# Lecture Notes: Reshaping a Nanobody Surface Against a SnoaL-like Domain

The target is a SnoaL-like domain-containing protein, and the binder is a nanobody, a single antibody domain that reaches its target mainly through three loops, CDR1, CDR2 and CDR3. Both chains are numbered sequentially.

Target sequence: MSNNLDIIRSLYKAFAIGDIPAVLAVFSPDMHWTEAEGGPYGGVFIGPDAVLENVFMKLCGEWNGFAAVPREFVADGSTVVALGEYSGSYKATGKSFKAPFAHVWKFEDGKVVSFHQYTDTVVHQRPLQA

Starting nanobody: QVQLVESGGGLVQPRGSLRLSCAASGFVESIRLISWYRQAPGKEREMVSTIYIKEDDTNYSDSVKGRFTISRDNAKNTVYLHMNSLKPEDTAVYYCNAWLRRQSPWGQGTQVTVSS

Computed backbone of the complex, before any changes:
């Protein structure tokens, strides 16, 4: 439990296996979660309950095999950036996508206080179109 | 507040079946999801399965996919873990956990032992 990078590596492992309570447990109660404006779930969500309802439950409910797989991390002080690839199939259309992402995680006292998604929103949106 | 009580654990033969129950009481309308976890001696607690209450969507760890099924009985406020094709590696204390607004209560656990 030595640093913020280890926390974020564990978070992505938990997300990959659907251990959502473990992901939510590292969030500060007032953390700010930003989904990229042009994406399917664009907006800012405050706190773990809002993230669960507006992001994680929608991903589980609307996508088959949704994955966010990090390939590289950059950590400096209270900031961790994860670089990786999204993939999945949209249930309603059966269409698949892959898109690169950068996730910016900011910490305070070992808890996540903000998350910001940067991704190709056009590519992520494309499967939603019939 | 929400309280969870697990039941249904016991001793079972390999390739046998068992059904665990997680009975929820209290302010159950606030529950967003229920998960089953397990912890074997000397190992970290690991997620087994999750059910999202509003959508009835489910998720499973790779180690149990195809063998375990999570389900819900709305009338009884109870979540079940149907465990089939049991292996000695499934021996553990099984816990249920609920996520609700600002809280994540746990049950006390139920022991499952698969004989070798």
């Amino acid at each position: 439990m030595s640093n913020n990078l280890d926390i974020i590596r564990s978070l992505y492992k938990a997300f990959a296996i659907g251990d959502i309570p473990a992901v939510l447990a590292v969030f500060s109660p007032d953390m700010h979660w930003t989904e990229a404006e042009g994406g399917p779930y664009g907006g800012v969500f405050i706190g773990p309950d809002a993230v669960l309802e507006n992001v994680f439950m929608k991903l589980c409910g609307e996508w088959n095999g949704f994955a966010a797989v990090p390939r590289e991390f950059v950590a400096d002080g209270s900031t961790v950036v994860a670089l990786g690839e999204y993939s999945g199939s949209y249930k309603a259309t059966g269409k698949s996508f892959k898109a690169p992402f950068a996730h910016v995680w900011k910490f305070e006292d070992g808890k996540v206080v903000s998350f910001h998604q940067y991704t190709d929103t056009v590519v992520h949106q494309r499967p939603l179109q019939a | 507040q929400v309280q969870l009580v697990e039941s249904g654990g016991g001793l079972v033969q390999p390739r046998g079946s068992l059904r665990l129950s997680c009975a929820a009481s209290g302010f159950v309308e606030s529950i967003r999801l229920i998960s089953w976890y397990r912890q074997a001696p000397g190992k970290e607690r690991e997620m087994v399965s999750t059910i999202y209450i509003k959508e009835d969507d489910t998720n499973y760890s790779d180690s149990v996919k195809g063998r375990f099924t999570i389900s819900r009985d709305n009338a009884k406020n109870t979540v079940y873990l149907h465990m089939n094709s049991l292996k000695p590696e499934d021996t553990a204390v099984y816990y249920c956990n609920a996520w609700l607004r600002r809280q994540s209560p746990w049950g006390q656990g139920t022991q499952v032992t698969v004989s070798s």

Structures and outcomes here are all computed, not measured, so read every effect on binding as a prediction.

## The site

The target surface combines greasy and acidic patches. Helices supply Ile20, Pro21, Ala22, Leu24, Ala25, Pro48, Leu52 and Met57, along with the acids Asp49 and Glu53. Loops add Gly18, Asp19, Pro29, Asp30 and Gly47.

In the starting model, the binder's Trp99 (CDR3) lay against the target's Leu24, Pro48 and Leu52 and hydrogen-bonded to Asp49. Binder Leu33 (CDR1) covered Ile20, Pro21 and Leu52, while binder Arg32 formed a salt bridge with Glu53. Binder Tyr52 (CDR2) sat on Met57 and Cys60.

Each mutant below was built on the best design so far and compared with it.

## Ile53Met

Relative to the starting design, Ile53Met seemed to favor complex formation with the target, by a plain margin in the predictions. Position 53 is in CDR2, and neither side chain held a lasting contact with the target. The one recorded gain was elsewhere, where binder Arg102 came to rest on the target's Pro29. The contacts at position 53 therefore do not explain the result. Met53 was carried forward.

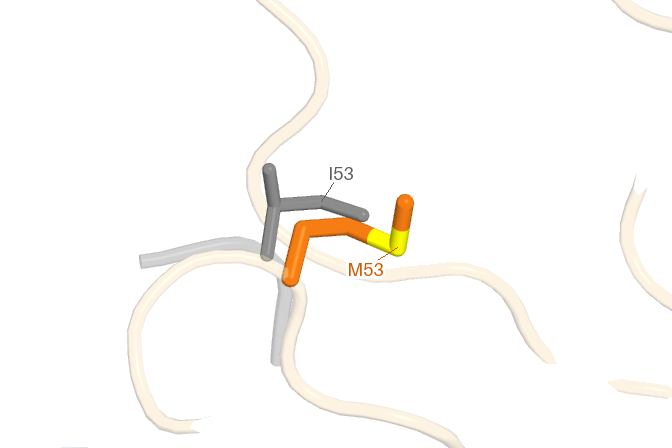
Close-up of Ile53Met, with the old side chain gray, the new one orange and target residues blue; no target residue is close enough to be drawn. Each close-up shows one of several predicted models, with close polar atoms joined by dashes; the description keeps to bonds found in a majority of the models.

## Tyr52Lys

The Tyr52Lys mutant's predicted binding fell far below that of the best design so far. Tyr52, in CDR2, had packed against the target's Met57 and Cys60. With lysine, the modeling gave no trustworthy placement of the binder. A likely reason is that a charged chain replaced an aromatic ring beside greasy residues. Tyr52 stayed.

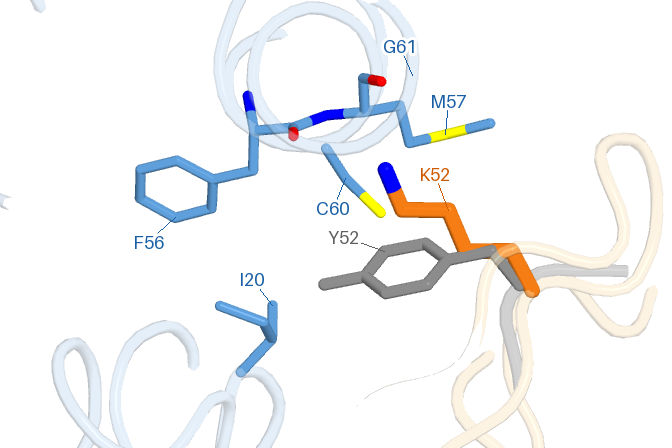
Close-up of Tyr52Lys, the mutant laid onto the earlier design's pose, with target residues Ile20, Phe56, Met57, Cys60 and Gly61.

## Tyr52Asp

In the model, Tyr52Asp rendered the binder far less sticky toward the target. The same contacts with Met57 and Cys60 were at stake, and again no dependable pose emerged. Aspartate is small and negatively charged, so it probably could not replace the broad ring of tyrosine. The best design was unchanged.

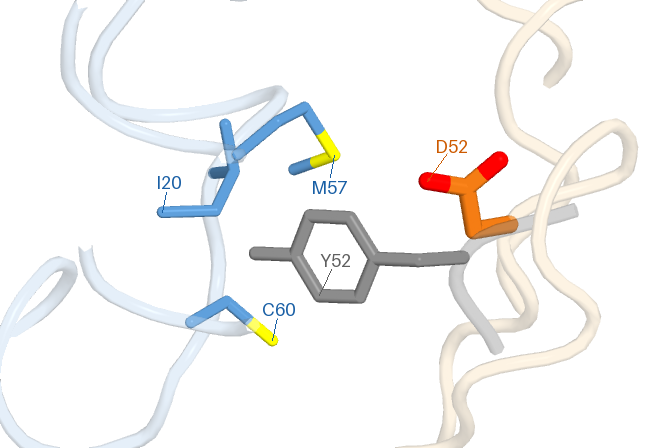
Close-up of Tyr52Asp, with target residues Ile20, Met57 and Cys60.

## Trp99Phe

With Trp99Phe, the binder was predicted to hold the target much more firmly. In CDR3, Trp99 had touched the target's Pro21, Leu24, Pro48, Asp49 and Leu52; Phe99 kept only Leu24 and Pro48. Elsewhere, the Asn59 side chain gained a hydrogen bond to the backbone of Gly18, and the Arg101 side chain gained one to the backbone of Pro29. Binder Asp57 also reached Met57, while Leu33, Met47 and Tyr52 each lost a contact. Perhaps the smaller aromatic ring suited this greasy spot better. Phe99 joined Met53 in the best design so far.

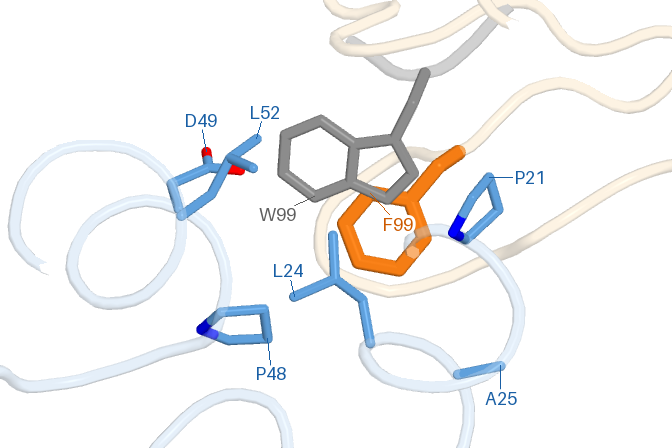
Close-up of Trp99Phe, with target residues Pro21, Leu24, Ala25, Pro48, Asp49 and Leu52.

## Phe99Tyr with Arg102Gln

Relative to the best design so far, this pair seemed to disfavor complex formation strongly, according to the predictions. Tyr99 kept Leu24, lost Pro48, and gained packing on Leu52 and a hydrogen bond to Asp49. Arg102, also in CDR3, had packed on Pro29 and formed a salt bridge with Asp30; Gln102 managed only a slight touch on Asp49. The whole pose shifted, and binder Lys54 lost its salt bridge with Glu53. Losing the arginine's charge may have contributed, but this double mutant cannot divide the blame. Neither mutation was kept.

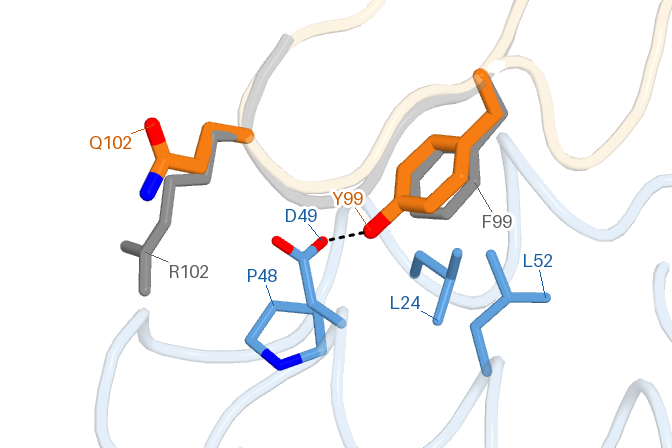
Close-up of Phe99Tyr with Arg102Gln, the old binder laid onto the new pose, with target residues Leu24, Pro48, Asp49 and Leu52.

## Phe99Ile

The Phe99Ile mutant's predicted binding fell far short of the best design so far. Phe99 had rested on Leu24 and Pro48, and with isoleucine the model could not settle on a convincing pose. Isoleucine is greasy but not aromatic, which suggests that water-avoiding character alone was not enough here. Phe99 stayed.

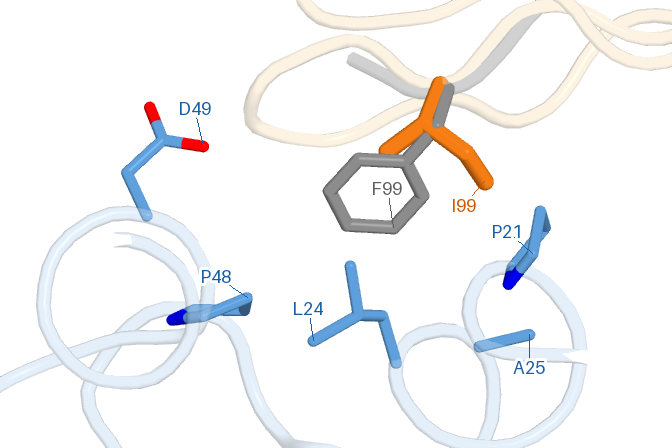
Close-up of Phe99Ile, the mutant laid onto the earlier design's pose, with target residues Pro21, Leu24, Ala25, Pro48 and Asp49.

## Ser35His

In the model, Ser35His rendered the binder much less sticky toward the target. Ser35, in CDR1, had only grazed the target's Pro21. The histidine version had no reliable pose, possibly because the larger side chain was hard to accommodate. Ser35 was retained.

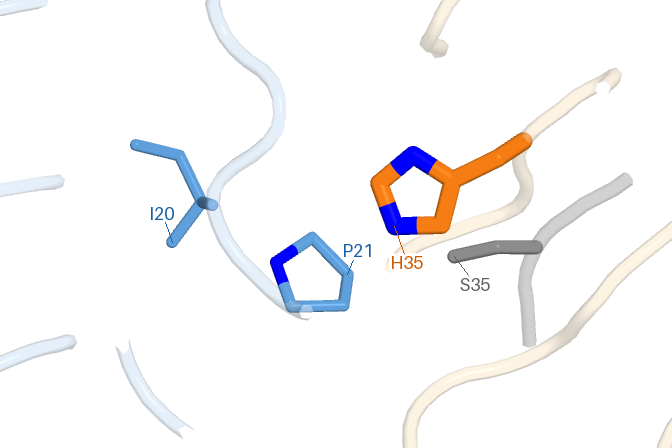
Close-up of Ser35His, with target residues Ile20 and Pro21.

## Lys54Glu

With Lys54Glu, the binder was predicted to hold the target far less firmly. Lys54, in CDR2, had formed a salt bridge with the target's Glu53. Glutamate would have set like charges near each other, a probable source of repulsion, and the predicted pose could not be trusted. Lys54 remained.

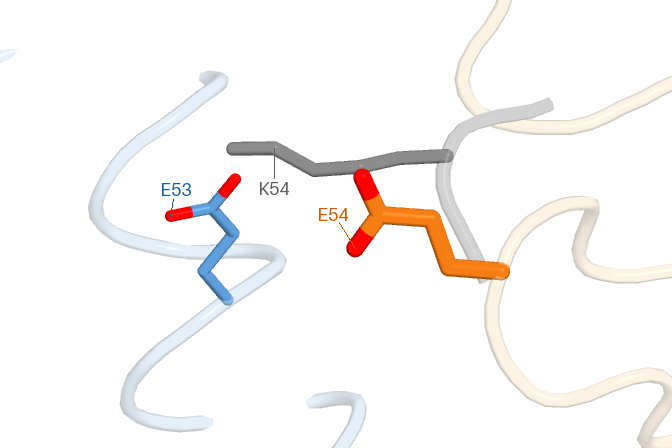
Close-up of Lys54Glu, with target residue Glu53.

## Asn97Arg with Phe99Glu

Relative to the best design so far, this pair seemed to disfavor complex formation by a large predicted margin. Both positions are in CDR3. Asn97 had made only light contact with Pro21, whereas Phe99 had covered Leu24 and Pro48. The mutant lacked a well-defined pose. Glutamate's charge was probably a poor match for that greasy patch, but the share due to Asn97Arg is unknown. Both mutations were dropped.

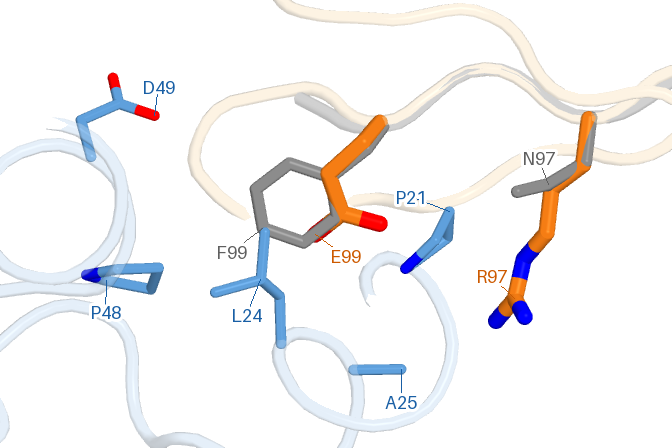
Close-up of Asn97Arg with Phe99Glu, the mutant laid onto the earlier design's pose, with target residues Pro21, Leu24, Ala25, Pro48 and Asp49.

## Asp57Val with Thr58Val

The double mutant's predicted binding outperformed the best design so far, by a plain margin. Both positions are in CDR2. Asp57 had packed on the target's Met57, but Val57 made no lasting contact; position 58 had none before or after. Binder Arg32 also lost its salt bridge with Glu53. The contacts do not explain this gain, though removing a negative charge near an acidic surface may have helped. Val57 and Val58 were carried forward together, alongside Met53 and Phe99.

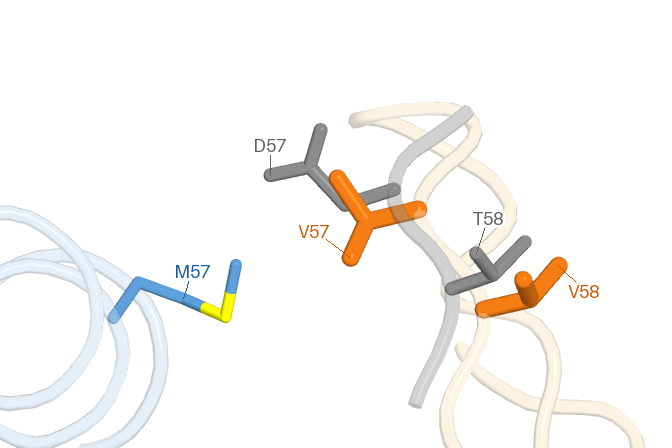
Close-up of Asp57Val with Thr58Val, with target residue Met57.

## Arg102Gln

In the model, Arg102Gln rendered the binder less sticky toward the target, a plain loss. Gln102 still packed on Pro29 but gave up the salt bridge with Asp30. Binder Leu33 gained contact with the target's Leu52, while Arg101 lost its side-chain hydrogen bond to the backbone of Pro29. The missing positive charge is a reasonable explanation. Arg102 stayed.

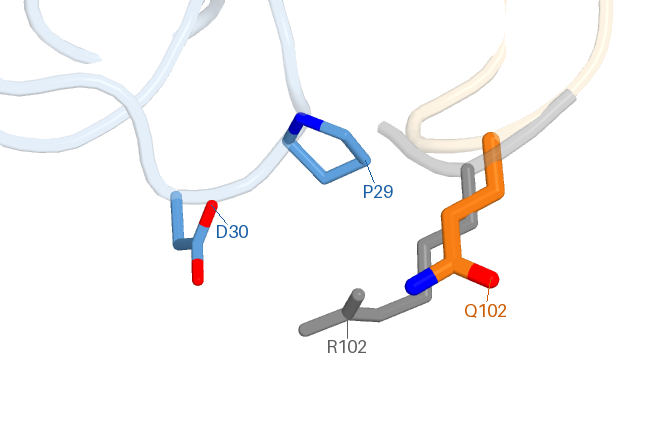
Close-up of Arg102Gln, with target residues Pro29 and Asp30.

## Tyr52Lys with Arg102Gln

With this pair, the binder was predicted to hold the target far less firmly. In the current background, binder Tyr52 packed on the target's Leu52 and Met57, and Arg102 served Pro29 and Asp30. The double mutant yielded no pose worth relying on. Loss of the ring and of the arginine's charge may both have mattered, but the pair does not separate them. Neither was kept.

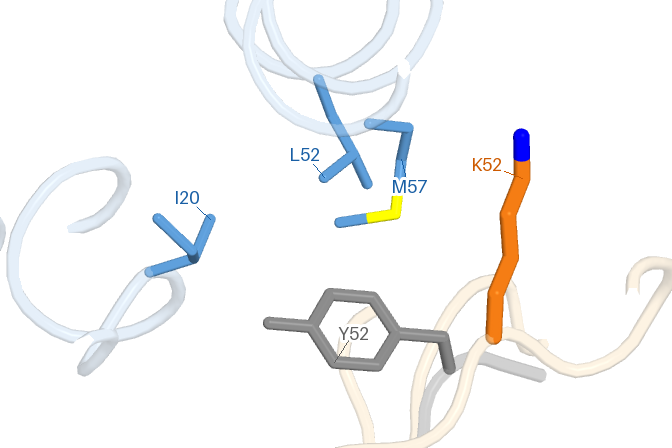
Close-up of the Tyr52Lys site in the double mutant with Arg102Gln, with target residues Ile20, Leu52 and Met57.

## Tyr52Lys in the current background

Relative to the best design so far, Tyr52Lys alone seemed to disfavor complex formation strongly in the predictions. The contacts with Leu52 and Met57 were again at risk, and the binder's placement was again uncertain. This single mutant suggests that replacing the aromatic ring with a charged chain was damaging even with Arg102 intact. Tyr52 stayed.

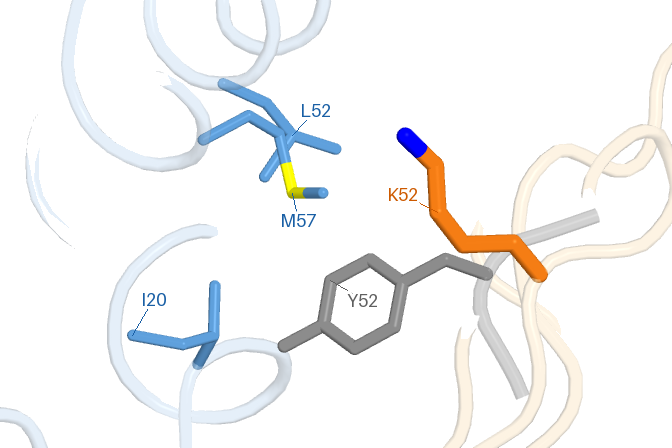
Close-up of Tyr52Lys, the mutant laid onto the earlier design's pose, with target residues Ile20, Leu52 and Met57.

## Tyr52Lys with Glu55Gly

The double mutant's predicted binding underperformed the best design so far, by a plain margin. Here Lys52 did find a place, packing on the target's Leu52 and Met57 and forming a salt bridge with Glu53. However, binder Lys54 lost its own salt bridge with Glu53, and Gly55 lost the packing that Glu55 had made on Met57. One charge pairing may simply have replaced another. The separate effect of Glu55Gly is unknown, and both mutations were dropped.

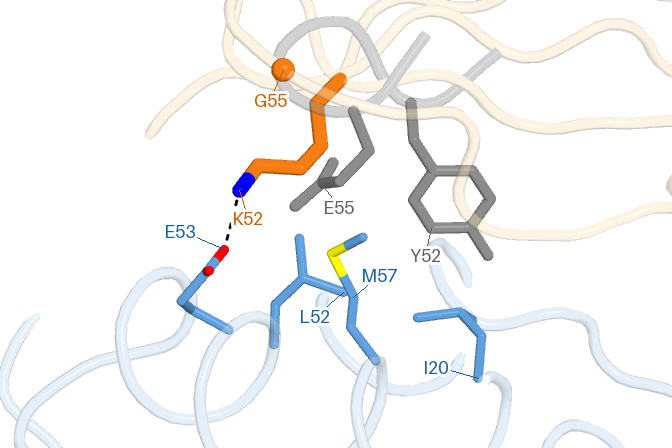
Close-up of Tyr52Lys with Glu55Gly, with target residues Ile20, Leu52, Glu53 and Met57.

## Leu33Asp

In the model, Leu33Asp rendered the binder far less sticky toward the target. Leu33, in CDR1, had packed on the target's Pro21. Aspartate left the pose unresolved, plausibly because a charged group is a poor substitute for a greasy one at this spot. Leu33 remained.

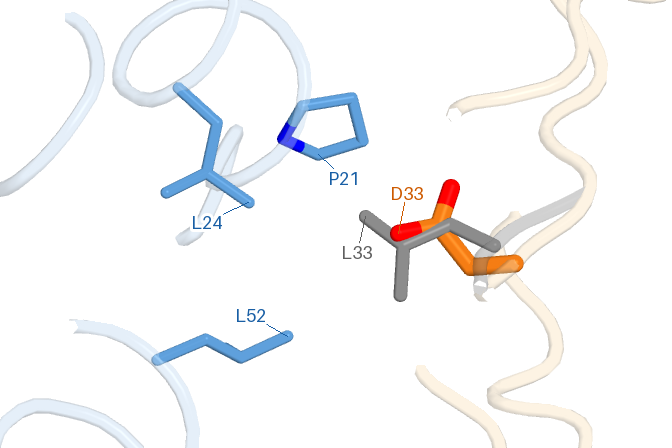
Close-up of Leu33Asp, the mutant laid onto the earlier design's pose, with target residues Pro21, Leu24 and Leu52.

## Arg102Gly

With Arg102Gly, the binder was predicted to hold the target less firmly, a plain loss. Glycine kept only a faint touch on Pro29 and had no charge to pair with Asp30. Binder Arg32 gained packing on Asp49, which apparently did not compensate. Arg102 stayed.

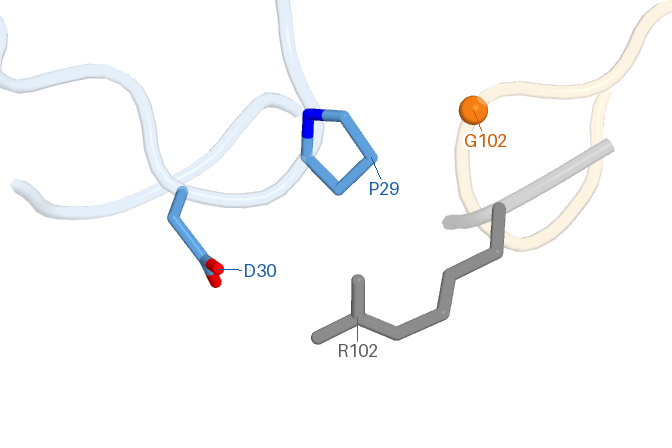
Close-up of Arg102Gly, with target residues Pro29 and Asp30.

## Lys54Tyr

Relative to the best design so far, Lys54Tyr seemed to disfavor complex formation by a large predicted margin. Tyr54 made no lasting contact, so the salt bridge with Glu53 was gone. Binder Arg101 also lost its salt bridge with Asp30 and its side-chain hydrogen bond to the backbone of Pro29. Tyrosine's lack of positive charge probably mattered. Lys54 was retained.

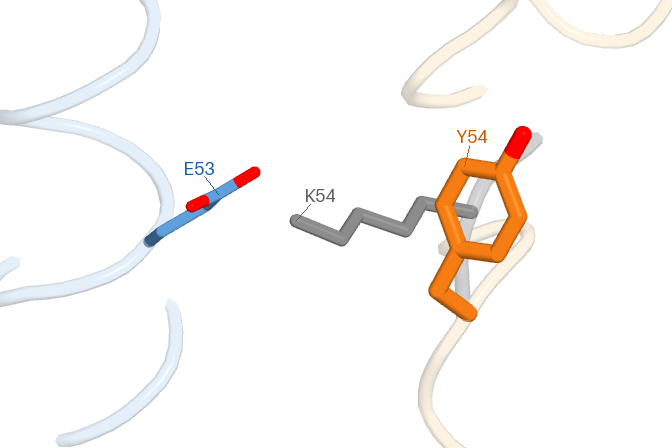
Close-up of Lys54Tyr, with target residue Glu53.

## Glu55Pro

The Glu55Pro mutant's predicted binding fell far below that of the best design so far. Pro55, in CDR2, still packed on the target's Met57, so its own contact does not explain the drop. Nearby, Lys54 lost its salt bridge with Glu53, and Asn59 lost its side-chain hydrogen bond to the backbone of Gly18. Those losses may have outweighed a new salt bridge between binder Arg32 and Glu53. Glu55 stayed.

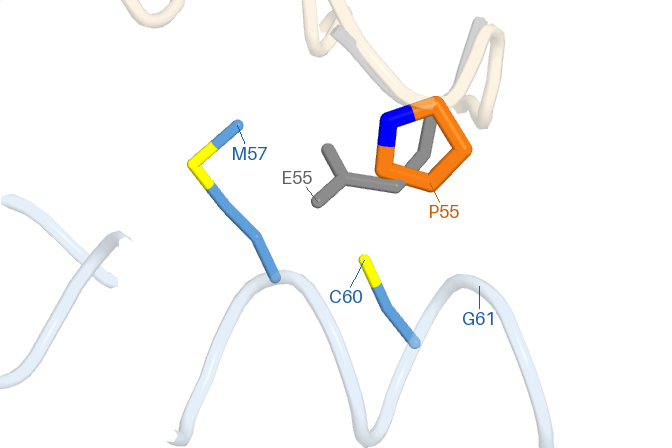
Close-up of Glu55Pro, the old binder laid onto the new pose, with target residues Met57, Cys60 and Gly61.

## The overall best design

The best design overall carries Ile53Met, Trp99Phe, Asp57Val and Thr58Val, and is predicted to bind far better than the starting nanobody.

Final nanobody: QVQLVESGGGLVQPRGSLRLSCAASGFVESIRLISWYRQAPGKEREMVSTIYMKEDVVNYSDSVKGRFTISRDNAKNTVYLHMNSLKPEDTAVYYCNAFLRRQSPWGQGTQVTVSS

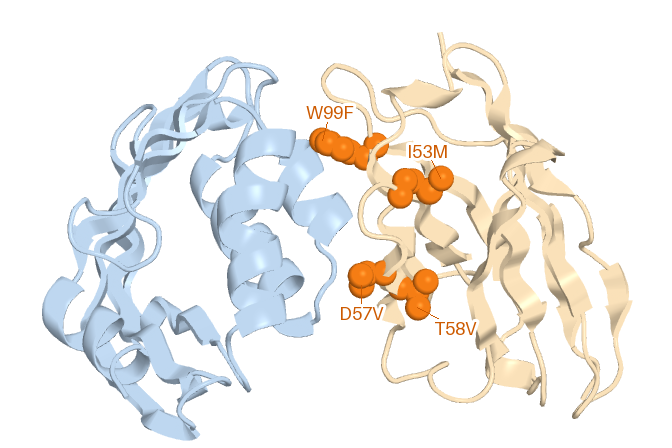
The whole final complex, target pale blue and binder pale orange, with the side chains that differ from the start as orange spheres.

## What this target wants from a binder

The predictions favor an aromatic, nonpolar side chain at binder position 99, against the target's Leu24 and Pro48. Phenylalanine was preferred to tryptophan and isoleucine; tyrosine and glutamate failed only in combinations, so their own effects are less certain. Position 52 favors tyrosine against Leu52 and Met57. Aspartate and lysine both fared poorly there, even when lysine found a salt bridge in a double mutant.

Positive charge matters at two places. Lysine at position 54 can pair with Glu53, and both glutamate and tyrosine were much worse. Arginine at position 102 can pair with Asp30 while packing on Pro29; glutamine and glycine each cost predicted binding.

In CDR1, the predictions favor greasy Leu33 over aspartate, and small Ser35 over histidine. Glu55 is best left alone rather than changed to proline, while glycine there remains unresolved. Met53 and the Val57–Val58 pair are worth keeping, though their contacts do not show why they helped.

Arg32, Tyr37, Met47, Thr50, Asn59 and Arg101 also touch the target in the final model, but none was mutated, so their importance is untested. Overall, the predictions favor aromatic and greasy groups on the greasy helices, positive charge facing the acids, and no acidic or bulky replacements at the positions where these did badly.